Student: A greasy isoleucine sits beside an arginine and a lysine in a loop of this target, a DUF3489 domain-containing protein from Sphingomonadales. The binder is an antibody Fv.

Target: MSRTTRKAAEQANTSPEPTTKIGTVTALLQRKIGATLAEMMDATGWQPHSTRAVLTGLRKKGHVLEKSKRDDATCYRIVELA

Starting design: VH: QVQLQESGPGLVAPSQSLSITCTVSGFSLSSSDMNWVRQPPGKGLEWLGMILSSGRLDYNSALKSRLSISKDNSKSQVFLKMNSLHTDDTARYYCARYSSVGLNYWGQGTTVTVSS VL: DIVLTQSPASLSASVGETVTITCRASGNIYGLLAWYQQKQGKSPQLLVYYAKKLLDGVPSRFSGSGSGTQYSLKINSLQPDDFGSYYCQHAHKDFTFGGGTKLEIK

Here is the predicted structure of the unmutated complex.
């Protein structure tokens, strides 16, 4: 057998590691349903100001975000990655 | 106060289409994300698709060519249509509303049997 | 597409025992995993969201854990009311359910 494709997998670690809170919020925003501010805060423990700052930072990096509503709250979703 | 109720045809022949209506009350479809899920007898849950508050649609990729979801906000109704039925489309069909934490509101479901 | 693999597919246990059900994702889902309970003849009910958070009203003998691709639901001190099927679900890209775990009384 040629394990010709074997192996970058080995080096980083033995299992997938979760993530920074930025990674979690980015994943929430990539969901089909996106995320409200409250949902992002609930997932991270962040305050409202810090959470809004992350949205601003994503836009400045070139991500395109779309707004909608869920349960009368503004809902954000990444529709194009930078 | 939140209620969802599915209404469908019961029995449908293969190769034909099914149409199911989810009638909701206690909330507005214009601010809600609605989902369809089915469950064949004795089997697991299968997500079919969703219509977001904005009207944006997404479908299970395996079924996308046969599915159509729509809604009428003023009638508080969400619609599922599935074409080209097979006998393994026999299932209980649910509508469900996404809350901030998950699919937290479900109808009781309606059974559709696809048989000759 | 992310595939969720639940194990075991079925499980028998006695009242008072502790059981653990697992859910493995084919790729990282960032803790964005929910657990549902479905009793026979009923609609599914949400128990756990964000892998670890209990919906209000869910007994504390339920606990969720995990990260990355590996997740678990633990039920301590099983009660008669806990029988039914359990499903994991993620909402990353789409709303995929795991295949389910049927929990039966011994």
């Amino acid at each position: 057998m040629s394990r010709t494709t074997r192996k970058a997998a080995e080096q980083a670690n033995t299992s997938p590691e979760p993530t920074t809170k930025i990674g979690t919020v980015t994943a929430l925003l990539q969901r089909k349903i996106g995320a409200t501010l409250a949902e992002m805060m609930d997932a991270t423990g962040w305050q409202p100001h810090s959470t809004r700052a992350v949205l601003t930072g994503l836009r400045k990096k070139g991500h395109v975000l779309e707004k909608s509503k869920r349960d009368d709250a503004t809902c954000y979703r990444i529709v194009e990655l930078a | 106060q939140v209620q969802l109720q599915e209404s469908g045809p019961g029995l449908v022949a293969p190769s034909q289409s099914l149409s199911i209506t989810c009638t909701v009350s206690g909330f507005s479809l214009s601010s809600s994300d609605m989902n369809w899920v089915r469950q064949p007898p004795g089997k697991g849950l299968e997500w079919l698709g969703m219509i977001l508050s904005s009207g944006r649609l997404d479908y299970n990729s395996a079924l996308k060519s046969r599915l159509s979801i729509s809604k009428d906000n003023s009638k508080s109704q969400v619609f599922l249509k599935m074409n080209s039925l097979h006998t393994d489309d026999t299932a209980r069909y649910y509508c469900a509303r996404y809350s901030s934490v998950g699919l937290n509101y479900w109808g009781q479901g309606t059974t559709v049997t696809v048989s000759s | 597409d992310i595939v969720l693999t639940q194990s075991p597919a079925s499980l028998s246990a006695s009242v008072g025992e502790t059981v653990t059900i697992t859910c493995r994702a084919s790729g990282n889902i960032y803790g964005l995993l929910a657990w549902y309970q479905q009793k026979q003849g009923k609609s599914p009910q949400l128990l756990v969201y964000y892998a670890k958070k209990l919906l209000d009203g869910v007994p504390s003998r339920f606990s969720g854990s995990g990260s990355g691709t590996q997740y678990s639901l633990k039920i301590n001190s099983l009660q008669p009311d806990d029988f039914g099927s359990y499903y994991c679900q993620h909402a990353h890209k789409d709303f995929t359910f795991g295949g389910g775990t049927k929990l039966e009384i011994k």

How should I read the results?

Tutor: All structures and binding effects here are computed, not measured. H: and L: mark the binder's heavy and light chains, numbered sequentially along each. Unprefixed residues, like that isoleucine, Ile33, are the target's.

Student: What does H:R56E do in CDR-H2?

Tutor: It is predicted to improve binding. H:Arg56 lies against Arg77, positive beside positive. Glutamate forms salt bridges with Arg77 and Lys32, although H:Asp58 gives up its own to Lys32. Turning repulsion into attraction probably explains the gain. This becomes the current lead.

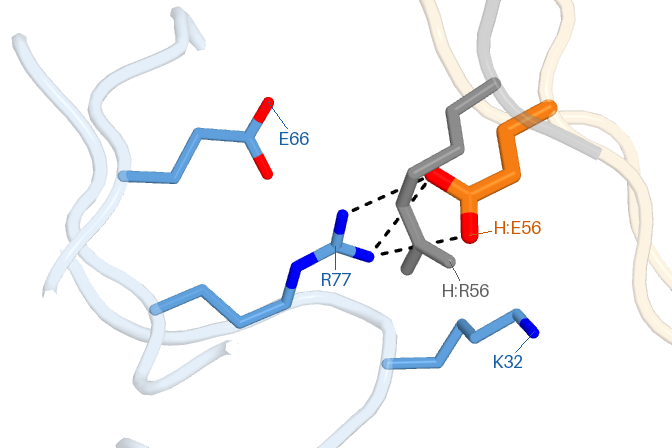
H:R56E near Lys32, Glu66 and Arg77, with the old side chain gray, the new one orange and target residues blue. Only one of the repeated predictions is pictured each time, with dashes for its possible hydrogen bonds; the text follows the consensus of the predictions, so the two can differ.

Student: And H:S100W, in CDR-H3?

Tutor: Predicted affinity falls. Serine rests against Glu39, whereas tryptophan meets Ala38 instead, perhaps too bulky for the original spot.

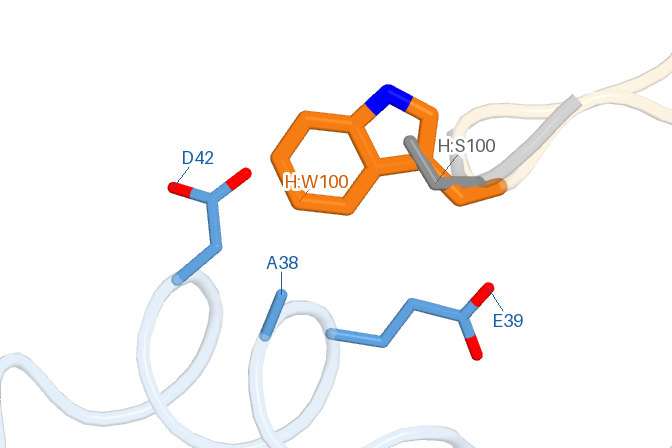
H:S100W with Ala38, Glu39 and Asp42.

Student: What about H:E56D/H:Y98L?

Tutor: The pair is expected to hurt. The shorter aspartate loses both salt bridges. In CDR-H3, leucine keeps the tyrosine's contact with Ile33, but not its hydrogen bond to Arg31 or packing against Arg70. Hydrogen bonds to the Lys69 and Glu39 backbones also go, while H:Leu57 gains one to Lys32. Either substitution could be responsible.

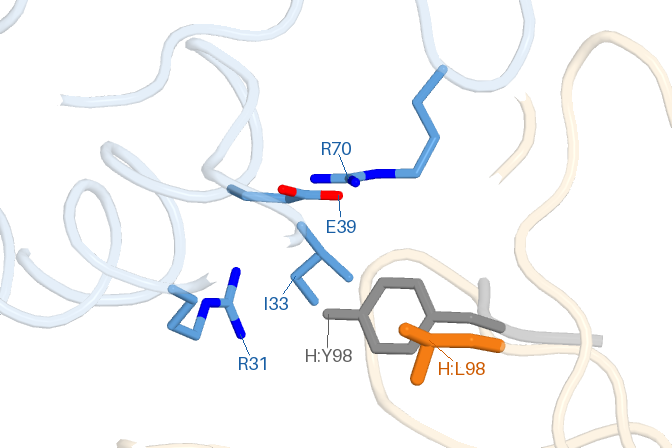
H:Y98L with Arg31, Ile33, Glu39 and Arg70.

Student: How does H:S100T fare?

Tutor: It comes out behind in the prediction. Threonine touches Glu39 just as serine does, so the contacts don't explain this. Possibly even an extra methyl is awkward here.

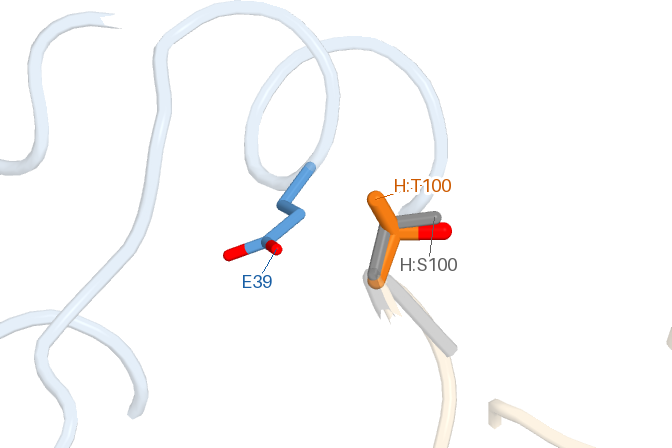
H:S100T beside Glu39.

Student: On the light chain, L:Y30L/L:Y49W?

Tutor: They are predicted to destabilize the complex greatly. In CDR-L1, leucine only grazes Ala27, where tyrosine packs. In the framework, tryptophan touches Asp42 without the tyrosine's hydrogen bond. L:Tyr50 also loses its hold on Asp42 and the Glu39 backbone, and L:Lys53 its salt bridge to Asp42, though H:Ser31 gains a hydrogen bond to Asp72. Disruption around Asp42 is a plausible cause, but neither substitution is isolated.

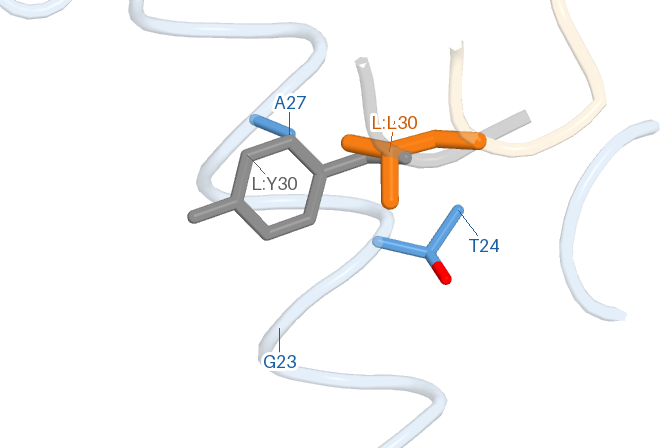
L:Y30L with Gly23, Thr24 and Ala27.

Student: What happens with L:L32I, in CDR-L1?

Tutor: Predicted affinity holds about level. Both isomers cover Ala27 and Leu28, a nonpolar patch on a helix. Lys32 trades its contacts with H:Met50 and H:Glu56's charge for a backbone hydrogen bond from H:Leu57. The current lead keeps leucine.

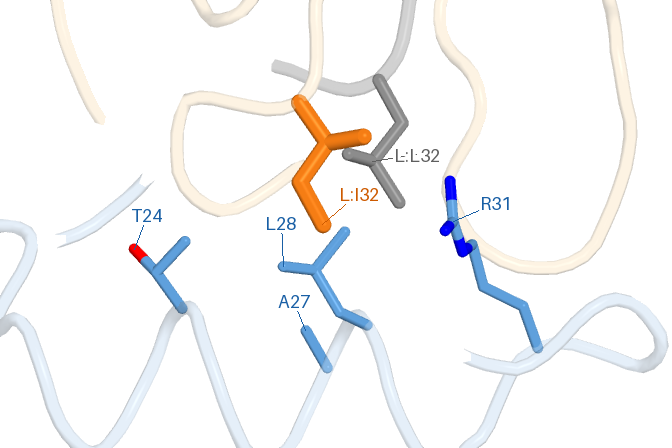
L:L32I with Thr24, Ala27, Leu28 and Arg31.

Student: And H:Y98H/H:S100R?

Tutor: Together they are predicted to impair binding. Histidine retains Ile33 but loses Arg31 and Arg70. Arginine stays against Glu39 and adds a salt bridge to Asp42. L:Tyr30 picks up Gly23, while L:Tyr50 loses its hydrogen bond to Glu39. A new salt bridge doesn't guarantee a net gain.

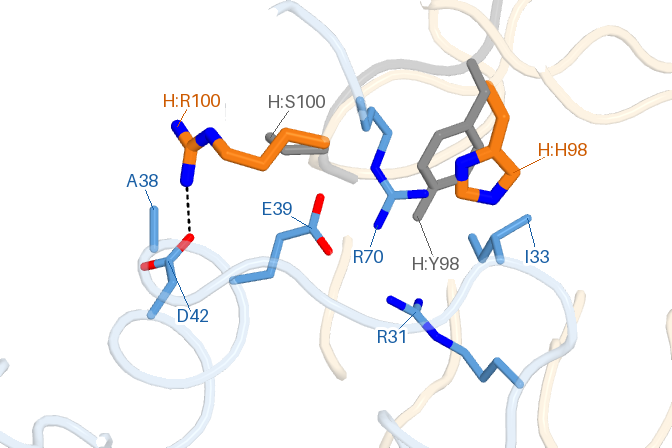
H:Y98H/H:S100R with Arg31, Ile33, Ala38, Glu39, Asp42 and Arg70.

Student: What of H:L57I, in CDR-H2?

Tutor: The prediction is essentially unchanged. Leucine merely brushes Lys32, and isoleucine has no lasting contact, so little seems at stake. L:His92 also slips off Ala27. Leucine stays.

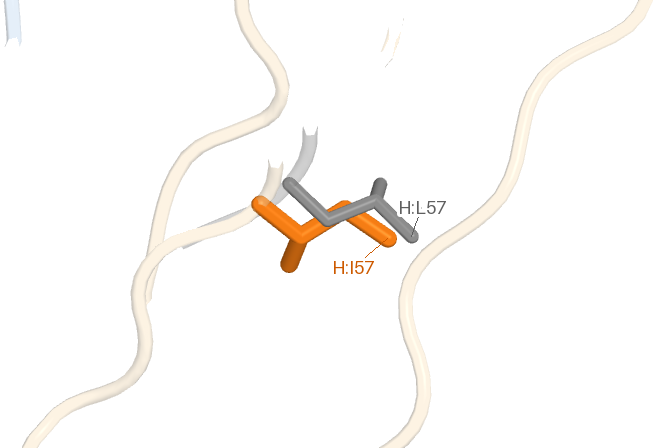
H:L57I, with no target residue close enough to draw.

Student: How about H:S31M/L:L32K?

Tutor: Predicted affinity falls sharply, and the complex can't be modelled reliably, so the new contacts are unknown. In the current lead, CDR-H1's H:Ser31 bonds backbone to backbone with Asp71, which methionine could in principle do too. Lysine would put charge on the Ala27 and Leu28 patch, making it the likelier, though unproven, culprit.

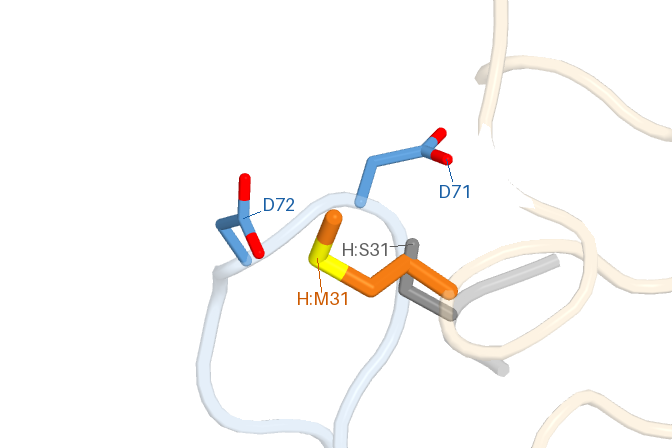
H:S31M, laid onto the earlier design's pose, with Asp71 and Asp72.

Student: In CDR-H2, H:S53P/H:G55S?

Tutor: This pair comes out ahead in the prediction and becomes the current lead. Proline gives up serine's hydrogen bond to the Lys69 backbone and hardly touches that residue. Position 55 makes no stable contact before or after. Contacts don't explain the gain; both substitutions restrict backbone freedom and might steady the loop.

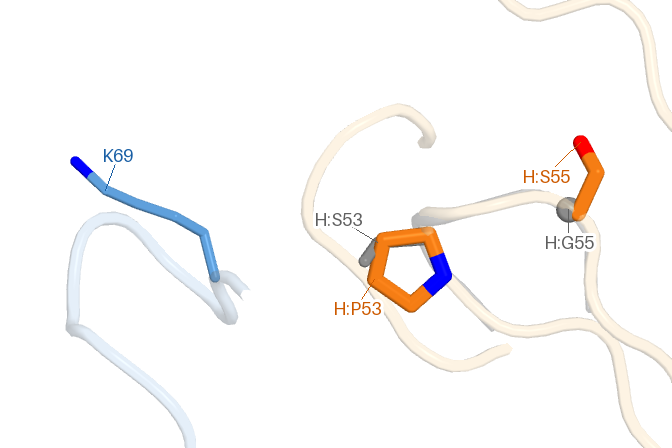
H:S53P/H:G55S near Lys69.

Student: What does L:L32N do?

Tutor: It is expected to hurt badly. Asparagine keeps Leu28 but loses Ala27, and L:Tyr30 loses a backbone hydrogen bond to Thr24. Since isoleucine is tolerated, this single substitution suggests the patch needs a nonpolar partner.

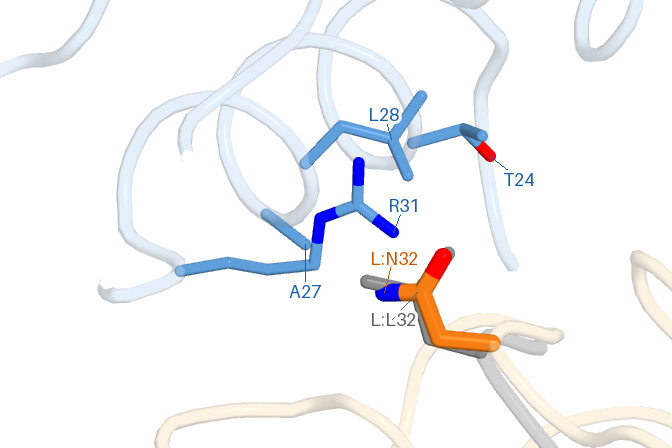
L:L32N with Thr24, Ala27, Leu28 and Arg31.

Student: And L:L32K/L:Y49L?

Tutor: That trial comes out far behind in the prediction, with no trustworthy placement on the target. Lysine would replace the hydrophobic cover on Ala27 and Leu28, and leucine lacks a hydroxyl for Asp42. Either could matter.

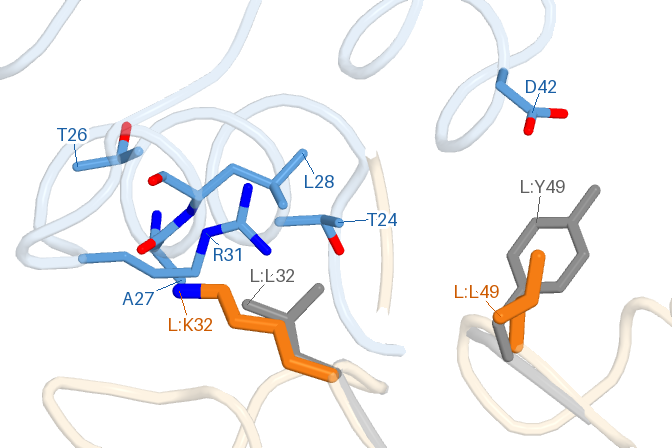
L:L32K/L:Y49L, laid onto the earlier design's pose, with Thr24, Thr26, Ala27, Leu28, Arg31 and Asp42.

Student: In CDR-L3, L:H92G/L:F95W?

Tutor: They are predicted to stabilize the complex, and join the current lead. Glycine gives up histidine's packing on Ala27 and just skims Arg31. Tryptophan replaces phenylalanine against Ile33. H:Leu52 now packs on Ile33 too, and H:Tyr98 gains a hydrogen bond to Glu39. A larger ring may enclose Ile33 better, or glycine may let the loop settle; the trial can't separate them.

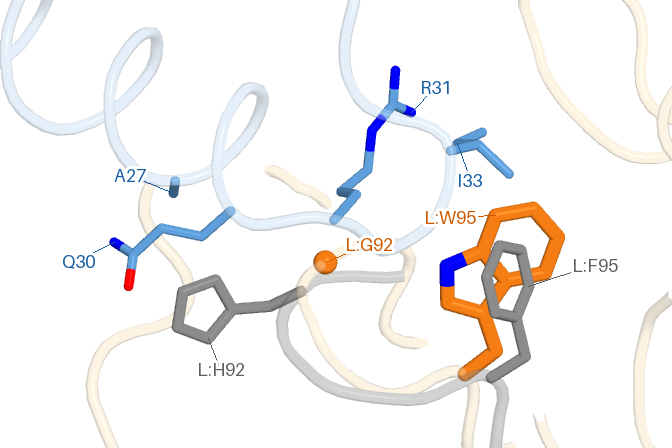
L:H92G/L:F95W with Ala27, Gln30, Arg31 and Ile33.

Student: What about L:Y30S?

Tutor: Predicted affinity hardly moves. Serine loses the ring's packing on Gly23, Thr24 and Ala27 but keeps the backbone hydrogen bond to Thr24, while L:Tyr49 gains packing on Asp42. The ring appears dispensable, though the current lead retains it.

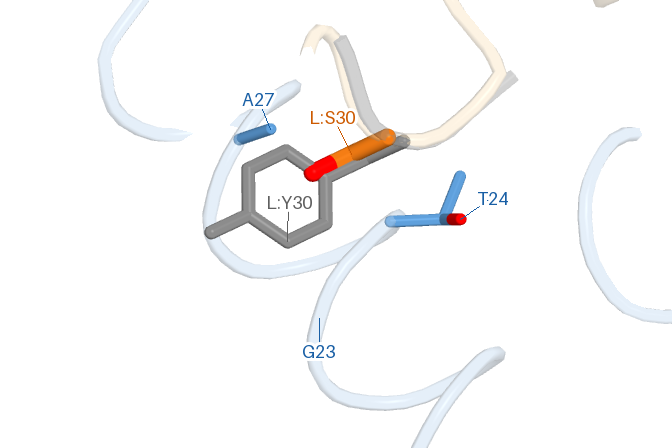
L:Y30S with Gly23, Thr24 and Ala27.

Student: And L:A91Q, in CDR-L3?

Tutor: It is expected neither to help nor to hurt. Both residues only graze Arg31. L:Lys93 gains contact with Gln30 while H:Tyr98 loses its bond to Glu39, perhaps an even trade. Alanine stays.

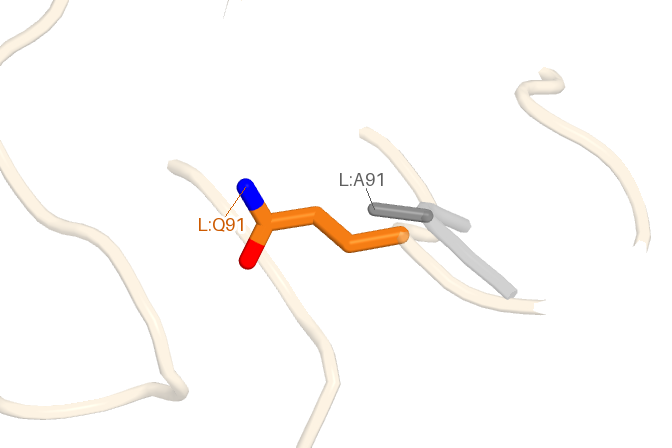
L:A91Q, with no target residue close enough to draw.

Student: How does H:L57T/L:A91L fare?

Tutor: It comes out about even in the prediction and isn't kept. Like the residues they replace, threonine scarcely reaches Lys32 and leucine scarcely reaches Arg31. L:Tyr50 loses its packing on Leu28 without evident net cost.

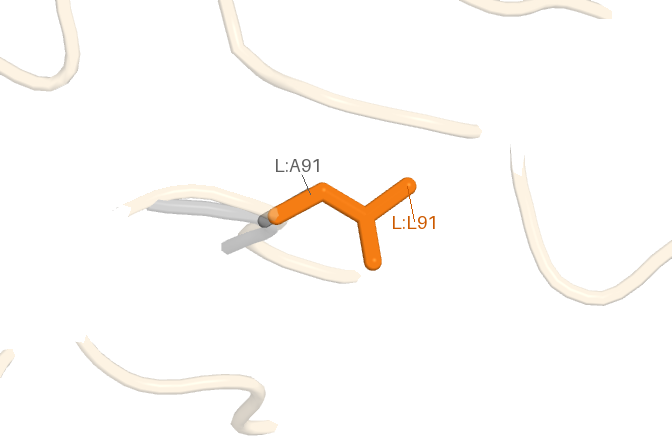
L:A91L, with no target residue close enough to draw.

Student: And H:L57Q?

Tutor: Predicted binding stays much the same, and so does the current lead. Glutamine, like leucine, only brushes Lys32, which fits a position at the interface's edge.

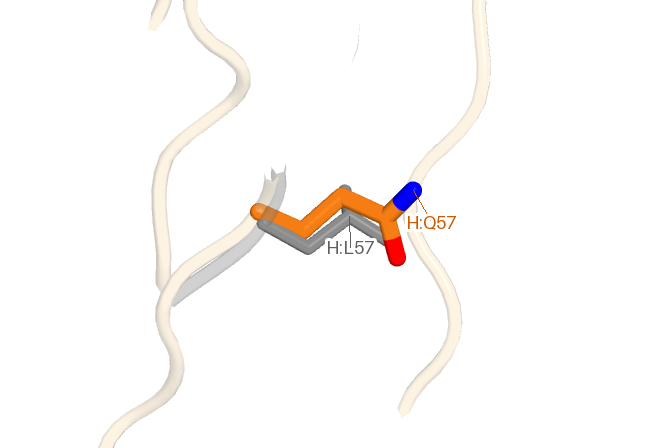
H:L57Q, with no target residue close enough to draw.

Student: Which design is best overall?

Tutor: The one carrying H:S53P/H:G55S/H:R56E/L:H92G/L:F95W. It comes out far ahead of the start in the prediction, with a confidently modelled interface.

Final design: VH: QVQLQESGPGLVAPSQSLSITCTVSGFSLSSSDMNWVRQPPGKGLEWLGMILPSSELDYNSALKSRLSISKDNSKSQVFLKMNSLHTDDTARYYCARYSSVGLNYWGQGTTVTVSS VL: DIVLTQSPASLSASVGETVTITCRASGNIYGLLAWYQQKQGKSPQLLVYYAKKLLDGVPSRFSGSGSGTQYSLKINSLQPDDFGSYYCQHAGKDWTFGGGTKLEIK

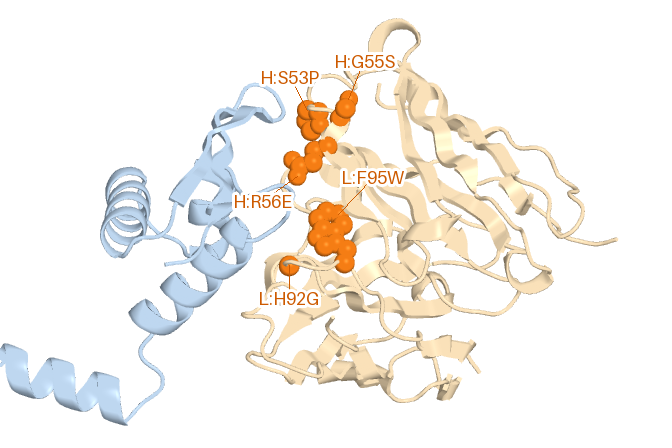
The whole final complex, with the target pale blue, the binder pale orange and side chains that differ from the start as orange spheres.

Student: So what does this target want?

Tutor: The predictions favor hydrophobic cover in two places. Ile33 is surrounded by H:Met50, H:Leu52, H:Tyr98 and L:Trp95, while Ala27 and Leu28 take leucine or isoleucine at L:32.

Around these, they favor matched charges and hydrogen bonds. Glutamate at H:56 reaches Lys32 and Arg77. H:Asp33 pairs with Arg70 and H:Arg97 with Asp71, though neither is varied here. L:Tyr49, L:Tyr50 and L:Lys53 hold Asp42, and H:Tyr98 links Arg31 and Glu39. Proline and serine at H:53 and H:55 are favored as a pair, as is glycine at L:92 with L:Trp95. H:57 and L:91 look permissive, and L:30 accepts serine.

The predictions argue against a positive charge facing Arg77, polar side chains at L:32 and enlarging H:Ser100. They also favor keeping H:Tyr98 and L:Tyr49, although those are only ever replaced alongside another substitution.